# Tuning a nanobody against a Tenacibaculum lipocalin-like protein

The starting design is a 120-residue nanobody that sits with all three CDR loops against the strands and loops of a lipocalin-like domain-containing protein from Tenacibaculum. Every structure and outcome here comes from computational prediction, not from the lab.

Target: MKKLVLALFLGLLTFTVKAQEVETILTSGKWFIESIQEKGEEPELASNKTDEWLVFSKDGKVEENHFGDSKTFSWTYDKSKKMIKLSGDETIFHRVIEISESKLIIELVEDLENSDDNLMITYIK

Starting binder: EVQLLESGGGEVQPGGSLRLSCAASGFTFSGYWMSWYRQAPGKQREWVSVINFSGRAYYAESVKGRFTISRDNAKNTLYLQMSSLRAEDTAVYYCAKMSLFMASITPDYWGQGTLVTVKP

Modelled complex:
């Protein structure tokens, strides 16, 4: 009885934490660009890892900075599609390919009719 | 204070060649993707080519194999080598600095353009 209940409880806790971690991890610090990769090509490293970054905030804002130029957008996360919705003058969707405490990989979907040209961007903390 | 100054346009015969230049200032040129667009009279501005910050290039199908984009990060200069020119290449050519915001490669600053005329 106790062993079976404990195993099920731990399994449920692990699953629940994974399902809810994306938004918590996104908002946990500053994400620096590491590389950009076109599908089927080798990744291209950023010239440095300090001049371009994102900060997601729990209030639904994301600040993006490139070489001192900053903009702020609205964001939400769709768990079922694993997509970040970014809203500003336009609305854009980024598919989350990988997320961990130290790494975020997103896919920009530029053309729904031609998904073979999608870009992937890797961020690190 | 971003500035993009195109040059090298002119008149050329079909099958001829031109080299366009774009002098850039007011931003960290080497950190941005750069592109060429063109606009024929009465038509929408269309993408021609883009080059990333490390020199990898991409082309519209209509110019692939005839045009070569390049950059010199030490001189803050973007180039477009055009060859095998056709009448349909007649347009004003624009240099553009690409925005990286939202991981969306879109133009945010434009030059004033340089006219390329391919005579019949």
């Amino acid at each position: 009885m106790k062993k079976l209940v404990l195993a099920l409880f731990l399994g449920l806790l692990t699953f629940t934490v994974k399902a809810q971690e994306v938004e918590t991890i996104l908002t946990s610090g500053k994400w620096f660009i590491e590389s950009i990769q076109e599908k089927g090509e080798e990744p291209e490293l950023a010239s440095n890892k300090t001049d371009e970054w994102l900060v997601f905030s729990k209030d639904g804002k994301v600040e993006e900075n490139h070489f001192g130029d900053s903009k702020t957008f609205s964001w939400t996360y769709d768990k079922s599609k694993k997509m970040i919705k970014l809203s500003g003058d336009e609305t854009i969707f980024h598919r989350v390919i990988e997320i961990s405490e130290s790494k975020l990989i997103i896919e920009l979907v530029e053309d729904l009719e031609n998904s073979d040209d999608n870009l992937m961007i890797t961020y690190i903390k | 204070e971003v500035q993009l100054l195109e040059s090298g346009g002119g008149e050329v015969q079909p099958g001829g060649s031109l080299r366009l230049s774009c002098a850039a200032s007011g931003f960290t040129f080497s950190g941005y993707w750069m592109s060429w667009y063109r606009q024929a009279p009465g038509k929408q501005r269309e993408w021609v080519s883009v080059i990333n910050f490390s020199g990898r290039a991409y082309y519209a199908e209509s110019v692939k194999g005839r045009f070569t984009i390049s950059r010199d990060n030490a001189k803050n200069t973007l180039y477009l080598q055009m060859s095998s020119l056709r009448a349909e290449d007649t347009a004003v050519y624009y240099c553009a600095k690409m925005s990286l915001f939202m991981a969306s490669i879109t133009p945010d600053y434009w030059g004033q353009g340089t006219l390329v005329t391919v005579k019949p």

Numbering runs sequentially along each chain, with no antibody scheme. In CDR1, T28 and Y32 rest on target F67, and W33 touches target L119. CDR2 faces an acidic target loop containing E38, E41, E42 and E44. CDR3 lays L100, F101, M102 and A103 across the target's strands. Each candidate makes one change to the template, the best design so far.

## 1. M102->T

M102->T weakens predicted affinity. The methionine lies against target F73, L86 and I92, while its backbone hydrogen-bonds to target E64 and H94. The candidate cannot be placed reliably, but threonine is probably too short and polar for that hydrophobic patch. M102 stays.

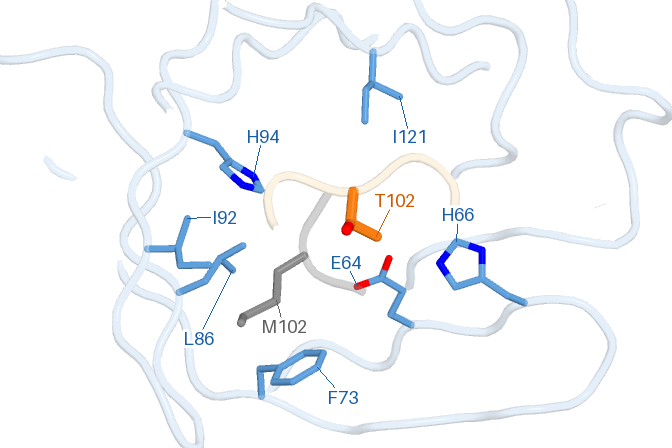
M102->T overlaid on the template's pose, with the old side chain gray, the new one orange, and target residues including F73, L86 and I92 blue. The close-ups each come from a single predicted structure, whose polar contacts are dashed; the text follows the consensus of the predictions, so the two can differ.

## 2. T28->S

For T28->S, the computed verdict on binding is unfavorable. Serine keeps threonine's hydroxyl but lacks its methyl group, which may help it sit against target F67. The candidate's pose is too uncertain to confirm this, and T28 remains.

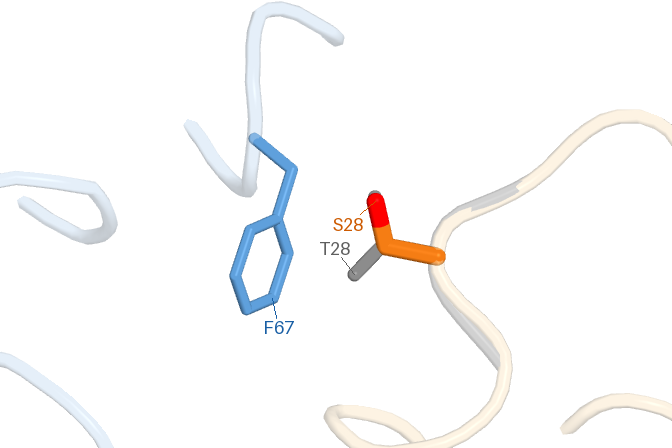
T28->S overlaid on the template's pose beside target F67.

## 3. S54->P

The S54->P candidate is predicted to bind about as well as the template. Serine hydrogen-bonds to target E44, whereas proline simply leans against it. Either that bond contributes little or the packing makes up for it. The template keeps serine.

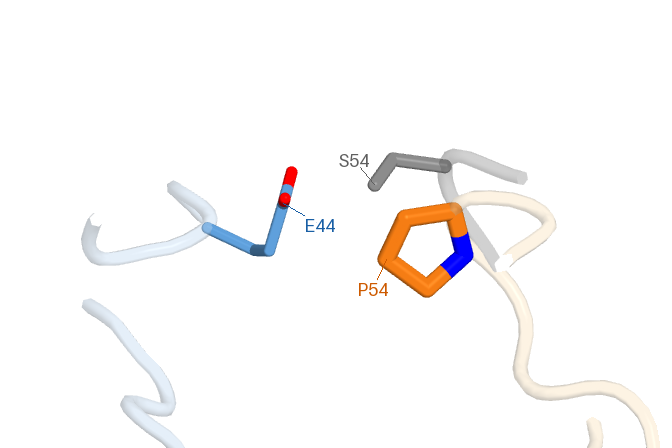
S54->P beside target E44.

## 4. A103->K

Modelling suggests that A103->K severely hinders recognition of the target. Alanine tucks against target I121, where a long, charged lysine may find neither room nor enough water. No dependable pose emerges, and the change is dropped.

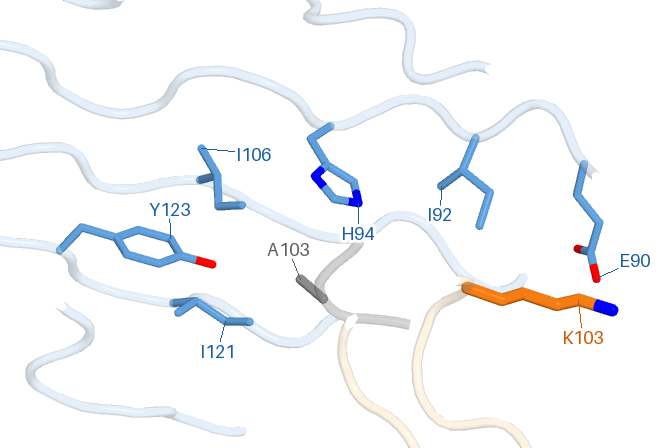
A103->K overlaid on the template's pose near target I92, H94 and I121.

## 5. F101->R

With F101->R in place, the nanobody plausibly binds worse, going by the prediction. The phenylalanine ring nestles among target E64, H66, D69, S70, K71 and F73. Arginine's placement is unresolved, but a flexible, charged chain seems a poor substitute for that ring. F101 is retained.

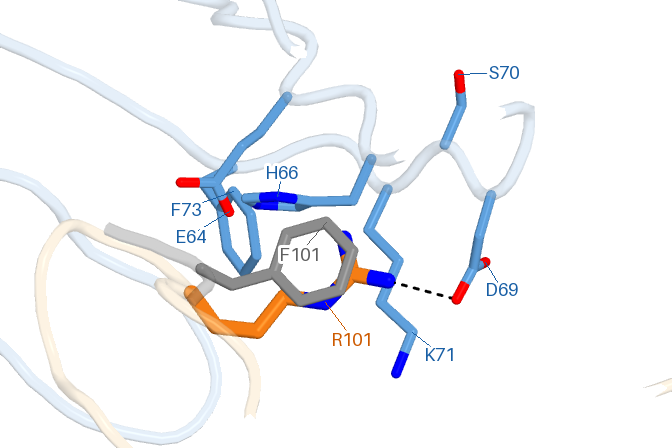
F101->R among target E64, H66, K71 and F73.

## 6. W33->M

W33->M lowers the expected affinity. Tryptophan offers a broad, rigid surface to target L119. Methionine is also hydrophobic, so size or shape may matter here, although the candidate gives no trustworthy pose to check. The template is unchanged.

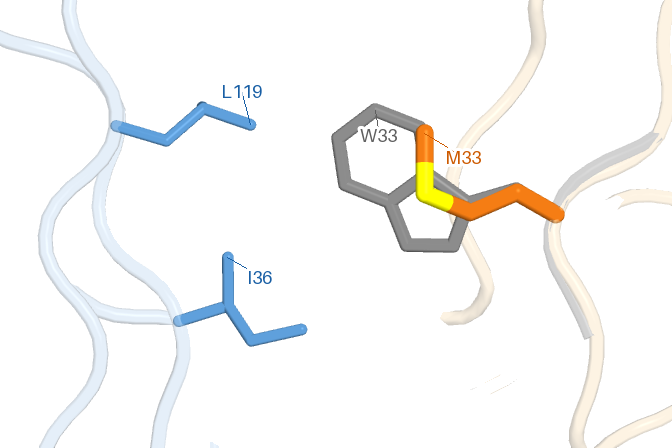
W33->M overlaid on the template's pose near target I36 and L119.

## 7. R56->N

The binding prediction for R56->N is unfavorable. Arginine lies along target E41 and E44, forms a salt bridge with E44 and hydrogen-bonds to the backbone of E42. Asparagine's contacts are uncertain, but it presumably lacks both the reach and the charge this acidic loop favors. R56 stays.

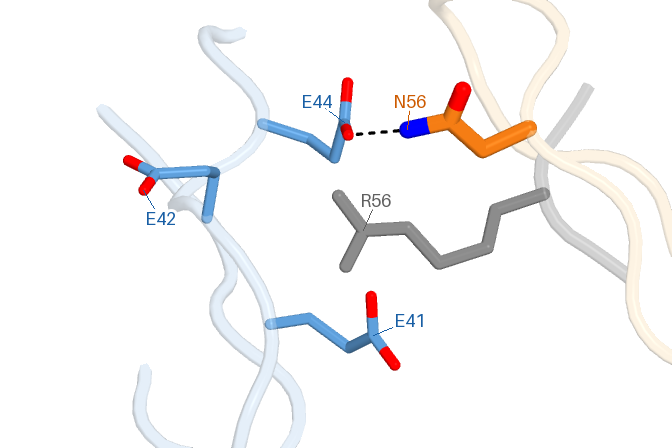
R56->N beside target E41, E42 and E44.

## 8. L100->F

The L100->F candidate is predicted to be a far stronger binder than the template. Leucine touches only target H66. Phenylalanine keeps that contact and also reaches target I33, I36 and I121. The larger ring likely covers a hydrophobic stretch of the strands that leucine leaves unfilled. This candidate becomes the template.

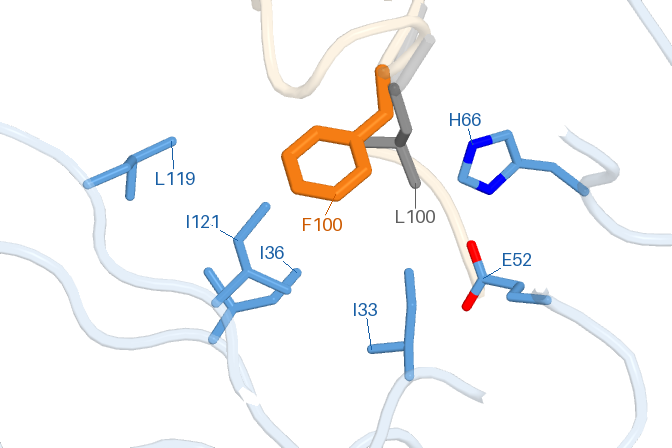
L100->F among target I33, I36, H66 and I121.

## 9. F101->N

Modelling suggests that F101->N greatly impairs recognition. In the new template, F101 still occupies its site between target E64, H66, K71 and F73. The candidate has no reliable pose, but a small amide probably cannot replace the ring's packing surface, even among polar neighbors. The change is set aside.

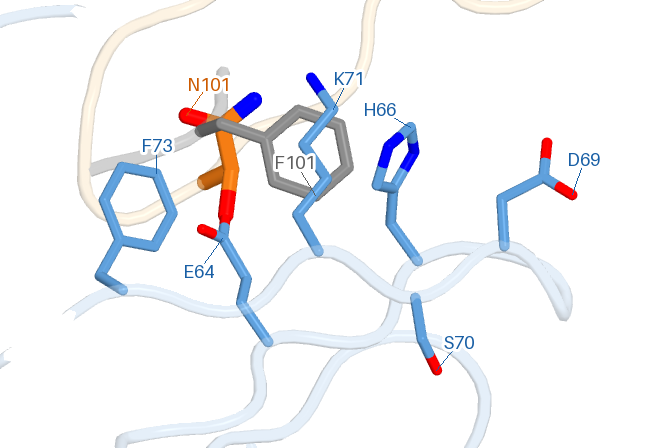
F101->N near target E64, H66, D69 and F73.

## 10. N52->K

With N52->K in place, much worse binding is the plausible reading of the prediction. In this template, asparagine hydrogen-bonds to target E38 and E44. Lysine trades those bonds for packing against both and a salt bridge with E38.

Its neighbors are affected too. Binder W33 loses its contact with target E38, and binder R56 loses a salt bridge to the same glutamate. New hydrogen bonds, from binder Y58 to target E41 and from the binder's F100 backbone to target H66, apparently do not compensate. Lysine may be competing for a glutamate that is already well engaged, so N52 stays.

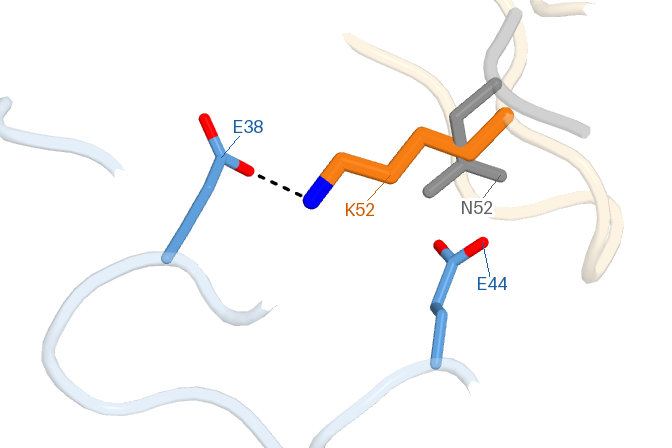
N52->K beside target E38 and E44.

## 11. W33->N

W33->N sharply weakens computed affinity. In the current template, tryptophan rests against target E38. The candidate cannot be positioned with confidence, but together with the methionine result, it suggests a need for a large, flat side chain. W33 is kept.

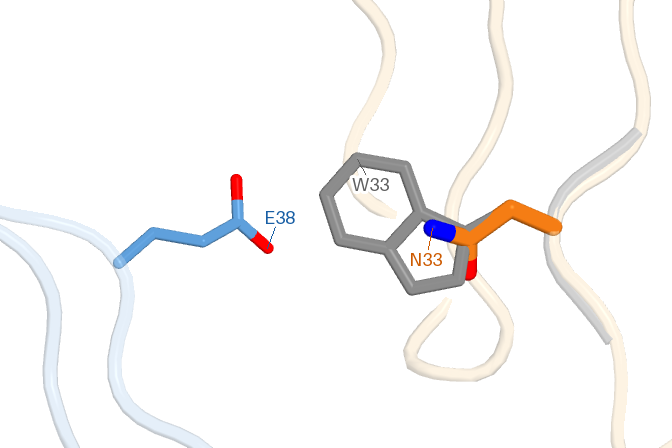
W33->N overlaid on the template's pose beside target E38.

## 12. F101->S

For F101->S, the modelled verdict on binding is strongly unfavorable. Serine could cover little of the surface that the ring meets around target H66 and F73, though its actual placement is unclear. Long and short polar replacements both fall behind, which points to the ring's shape and hydrophobicity. F101 remains.

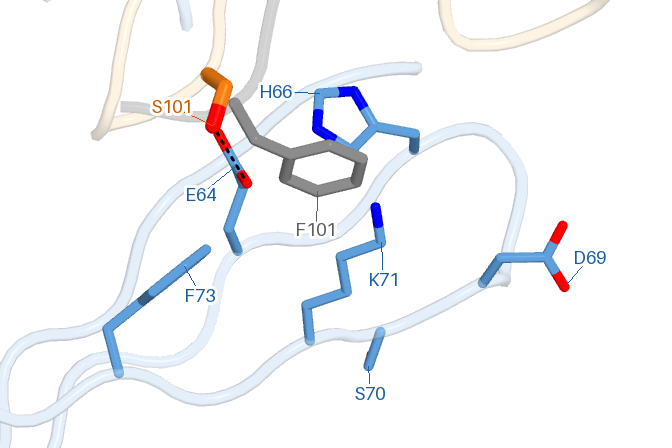
F101->S near target H66, S70, K71 and F73.

## 13. Y58->K

The Y58->K candidate is expected to bind more strongly than the template. Tyrosine touches and hydrogen-bonds to target E38, while lysine forms a salt bridge with it. Binder I105 also gains a contact with target L119. Unlike lysine at 52, this one pairs with E38 without costing its neighbors their contacts, which may explain the difference. K58 joins F100 in the template.

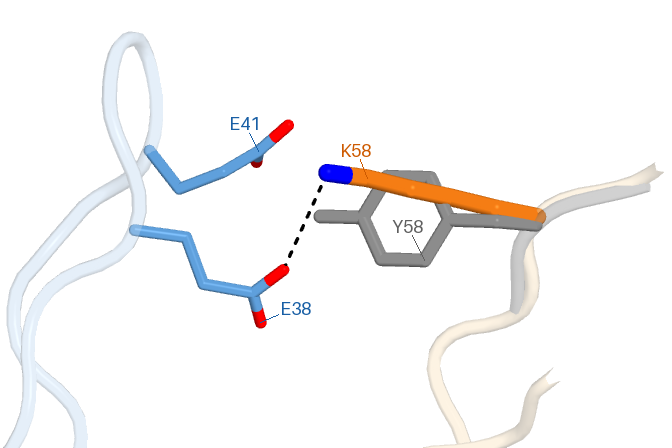
Y58->K beside target E38 and E41.

## 14. T28->N

Modelling suggests that T28->N hinders recognition. Both side chains touch target F67, so the contacts do not explain the result. Threonine, now ahead of both serine and asparagine, stays.

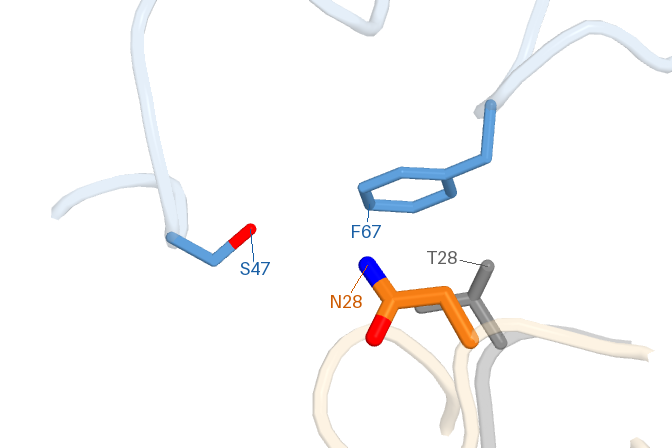
T28->N near target S47 and F67.

## 15. M102->I

With M102->I in place, the prediction is that the nanobody plausibly binds far worse. Isoleucine preserves the backbone hydrogen bonds to target E64 and H94 and still meets F73 and L86, but no longer reaches I92. Binder F100 and A103 both lose touch with target I121, and binder R56 loses its salt bridge to target E44, although the binder's S54 backbone gains a hydrogen bond there.

The shorter, branched side chain may seat CDR3 differently, so hydrophobicity alone seems insufficient. M102 is retained.

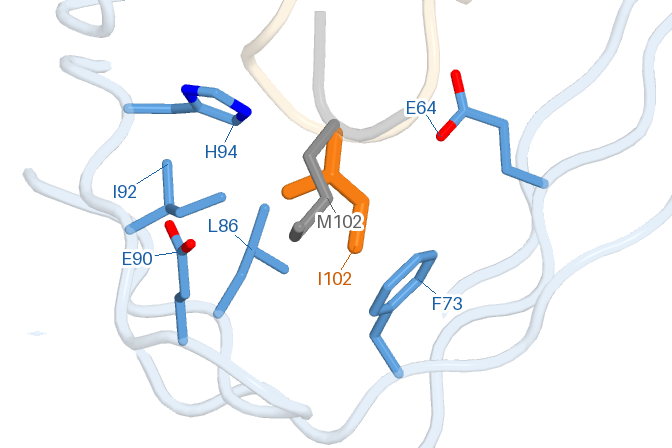
M102->I among target E64, F73, L86, I92 and H94.

## 16. S54->R

S54->R improves predicted affinity. Where serine hydrogen-bonds to target E44, arginine lies along that glutamate and hydrogen-bonds to the backbone of target L45 and A46. Proline also touches E44 without a benefit, so the new backbone bonds are the likelier source of the gain. The change is carried forward.

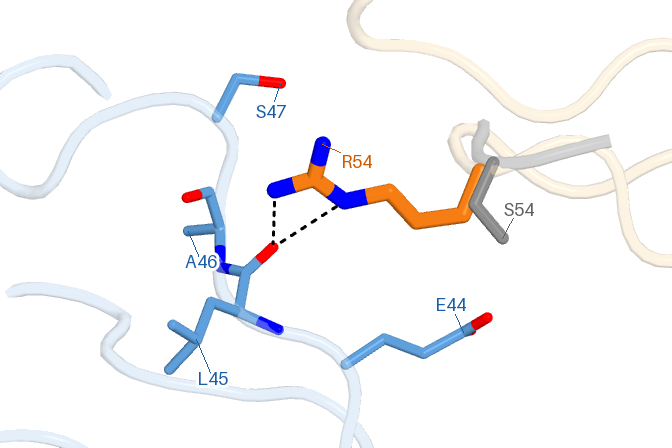
S54->R beside target E44, L45, A46 and S47.

## The best design

The best design combines S54->R, Y58->K and L100->F. It is predicted to bind far better than the start, and its interface is modelled with confidence.

Final binder: EVQLLESGGGEVQPGGSLRLSCAASGFTFSGYWMSWYRQAPGKQREWVSVINFRGRAKYAESVKGRFTISRDNAKNTLYLQMSSLRAEDTAVYYCAKMSFFMASITPDYWGQGTLVTVKP

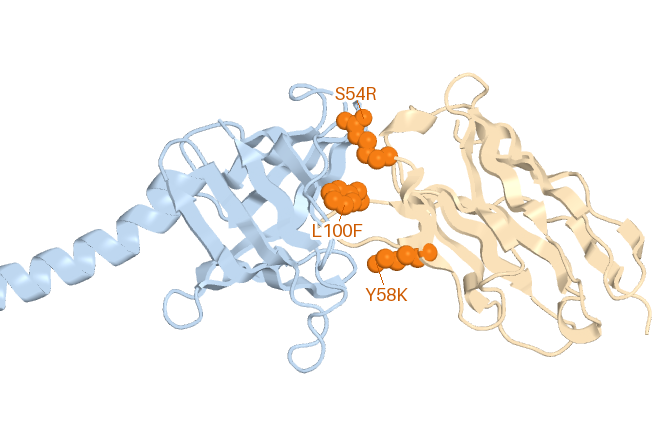
The final complex, with the target pale blue, the binder pale orange, and the side chains from S54->R, Y58->K and L100->F as orange spheres.

## What this target wants

On the target's strands, the predictions favor closely fitted hydrophobic side chains from CDR3. Phenylalanine at 100 reaches target I33, I36, L119 and I121, and another at 101 fills the site around target H66 and F73. An unbranched methionine at 102 extends to target I92, and a small alanine at 103 fits against target I121.

At the acidic loop, they favor well-placed positive charge and hydrogen bonding: binder R56 and K58 for salt bridges, R54 to reach the target's backbone, and a neutral N52 to link target E38 and E44. In CDR1, they prefer bulky W33, with T28 against target F67.

They argue against polar replacements at binder position 101, short branched residues at 102, lysine at 103, smaller side chains at 33, and removing the charge at 56. Positive charge also needs the appropriate position, since lysine pairs with target E38 from either 52 or 58 but improves predicted binding only from 58.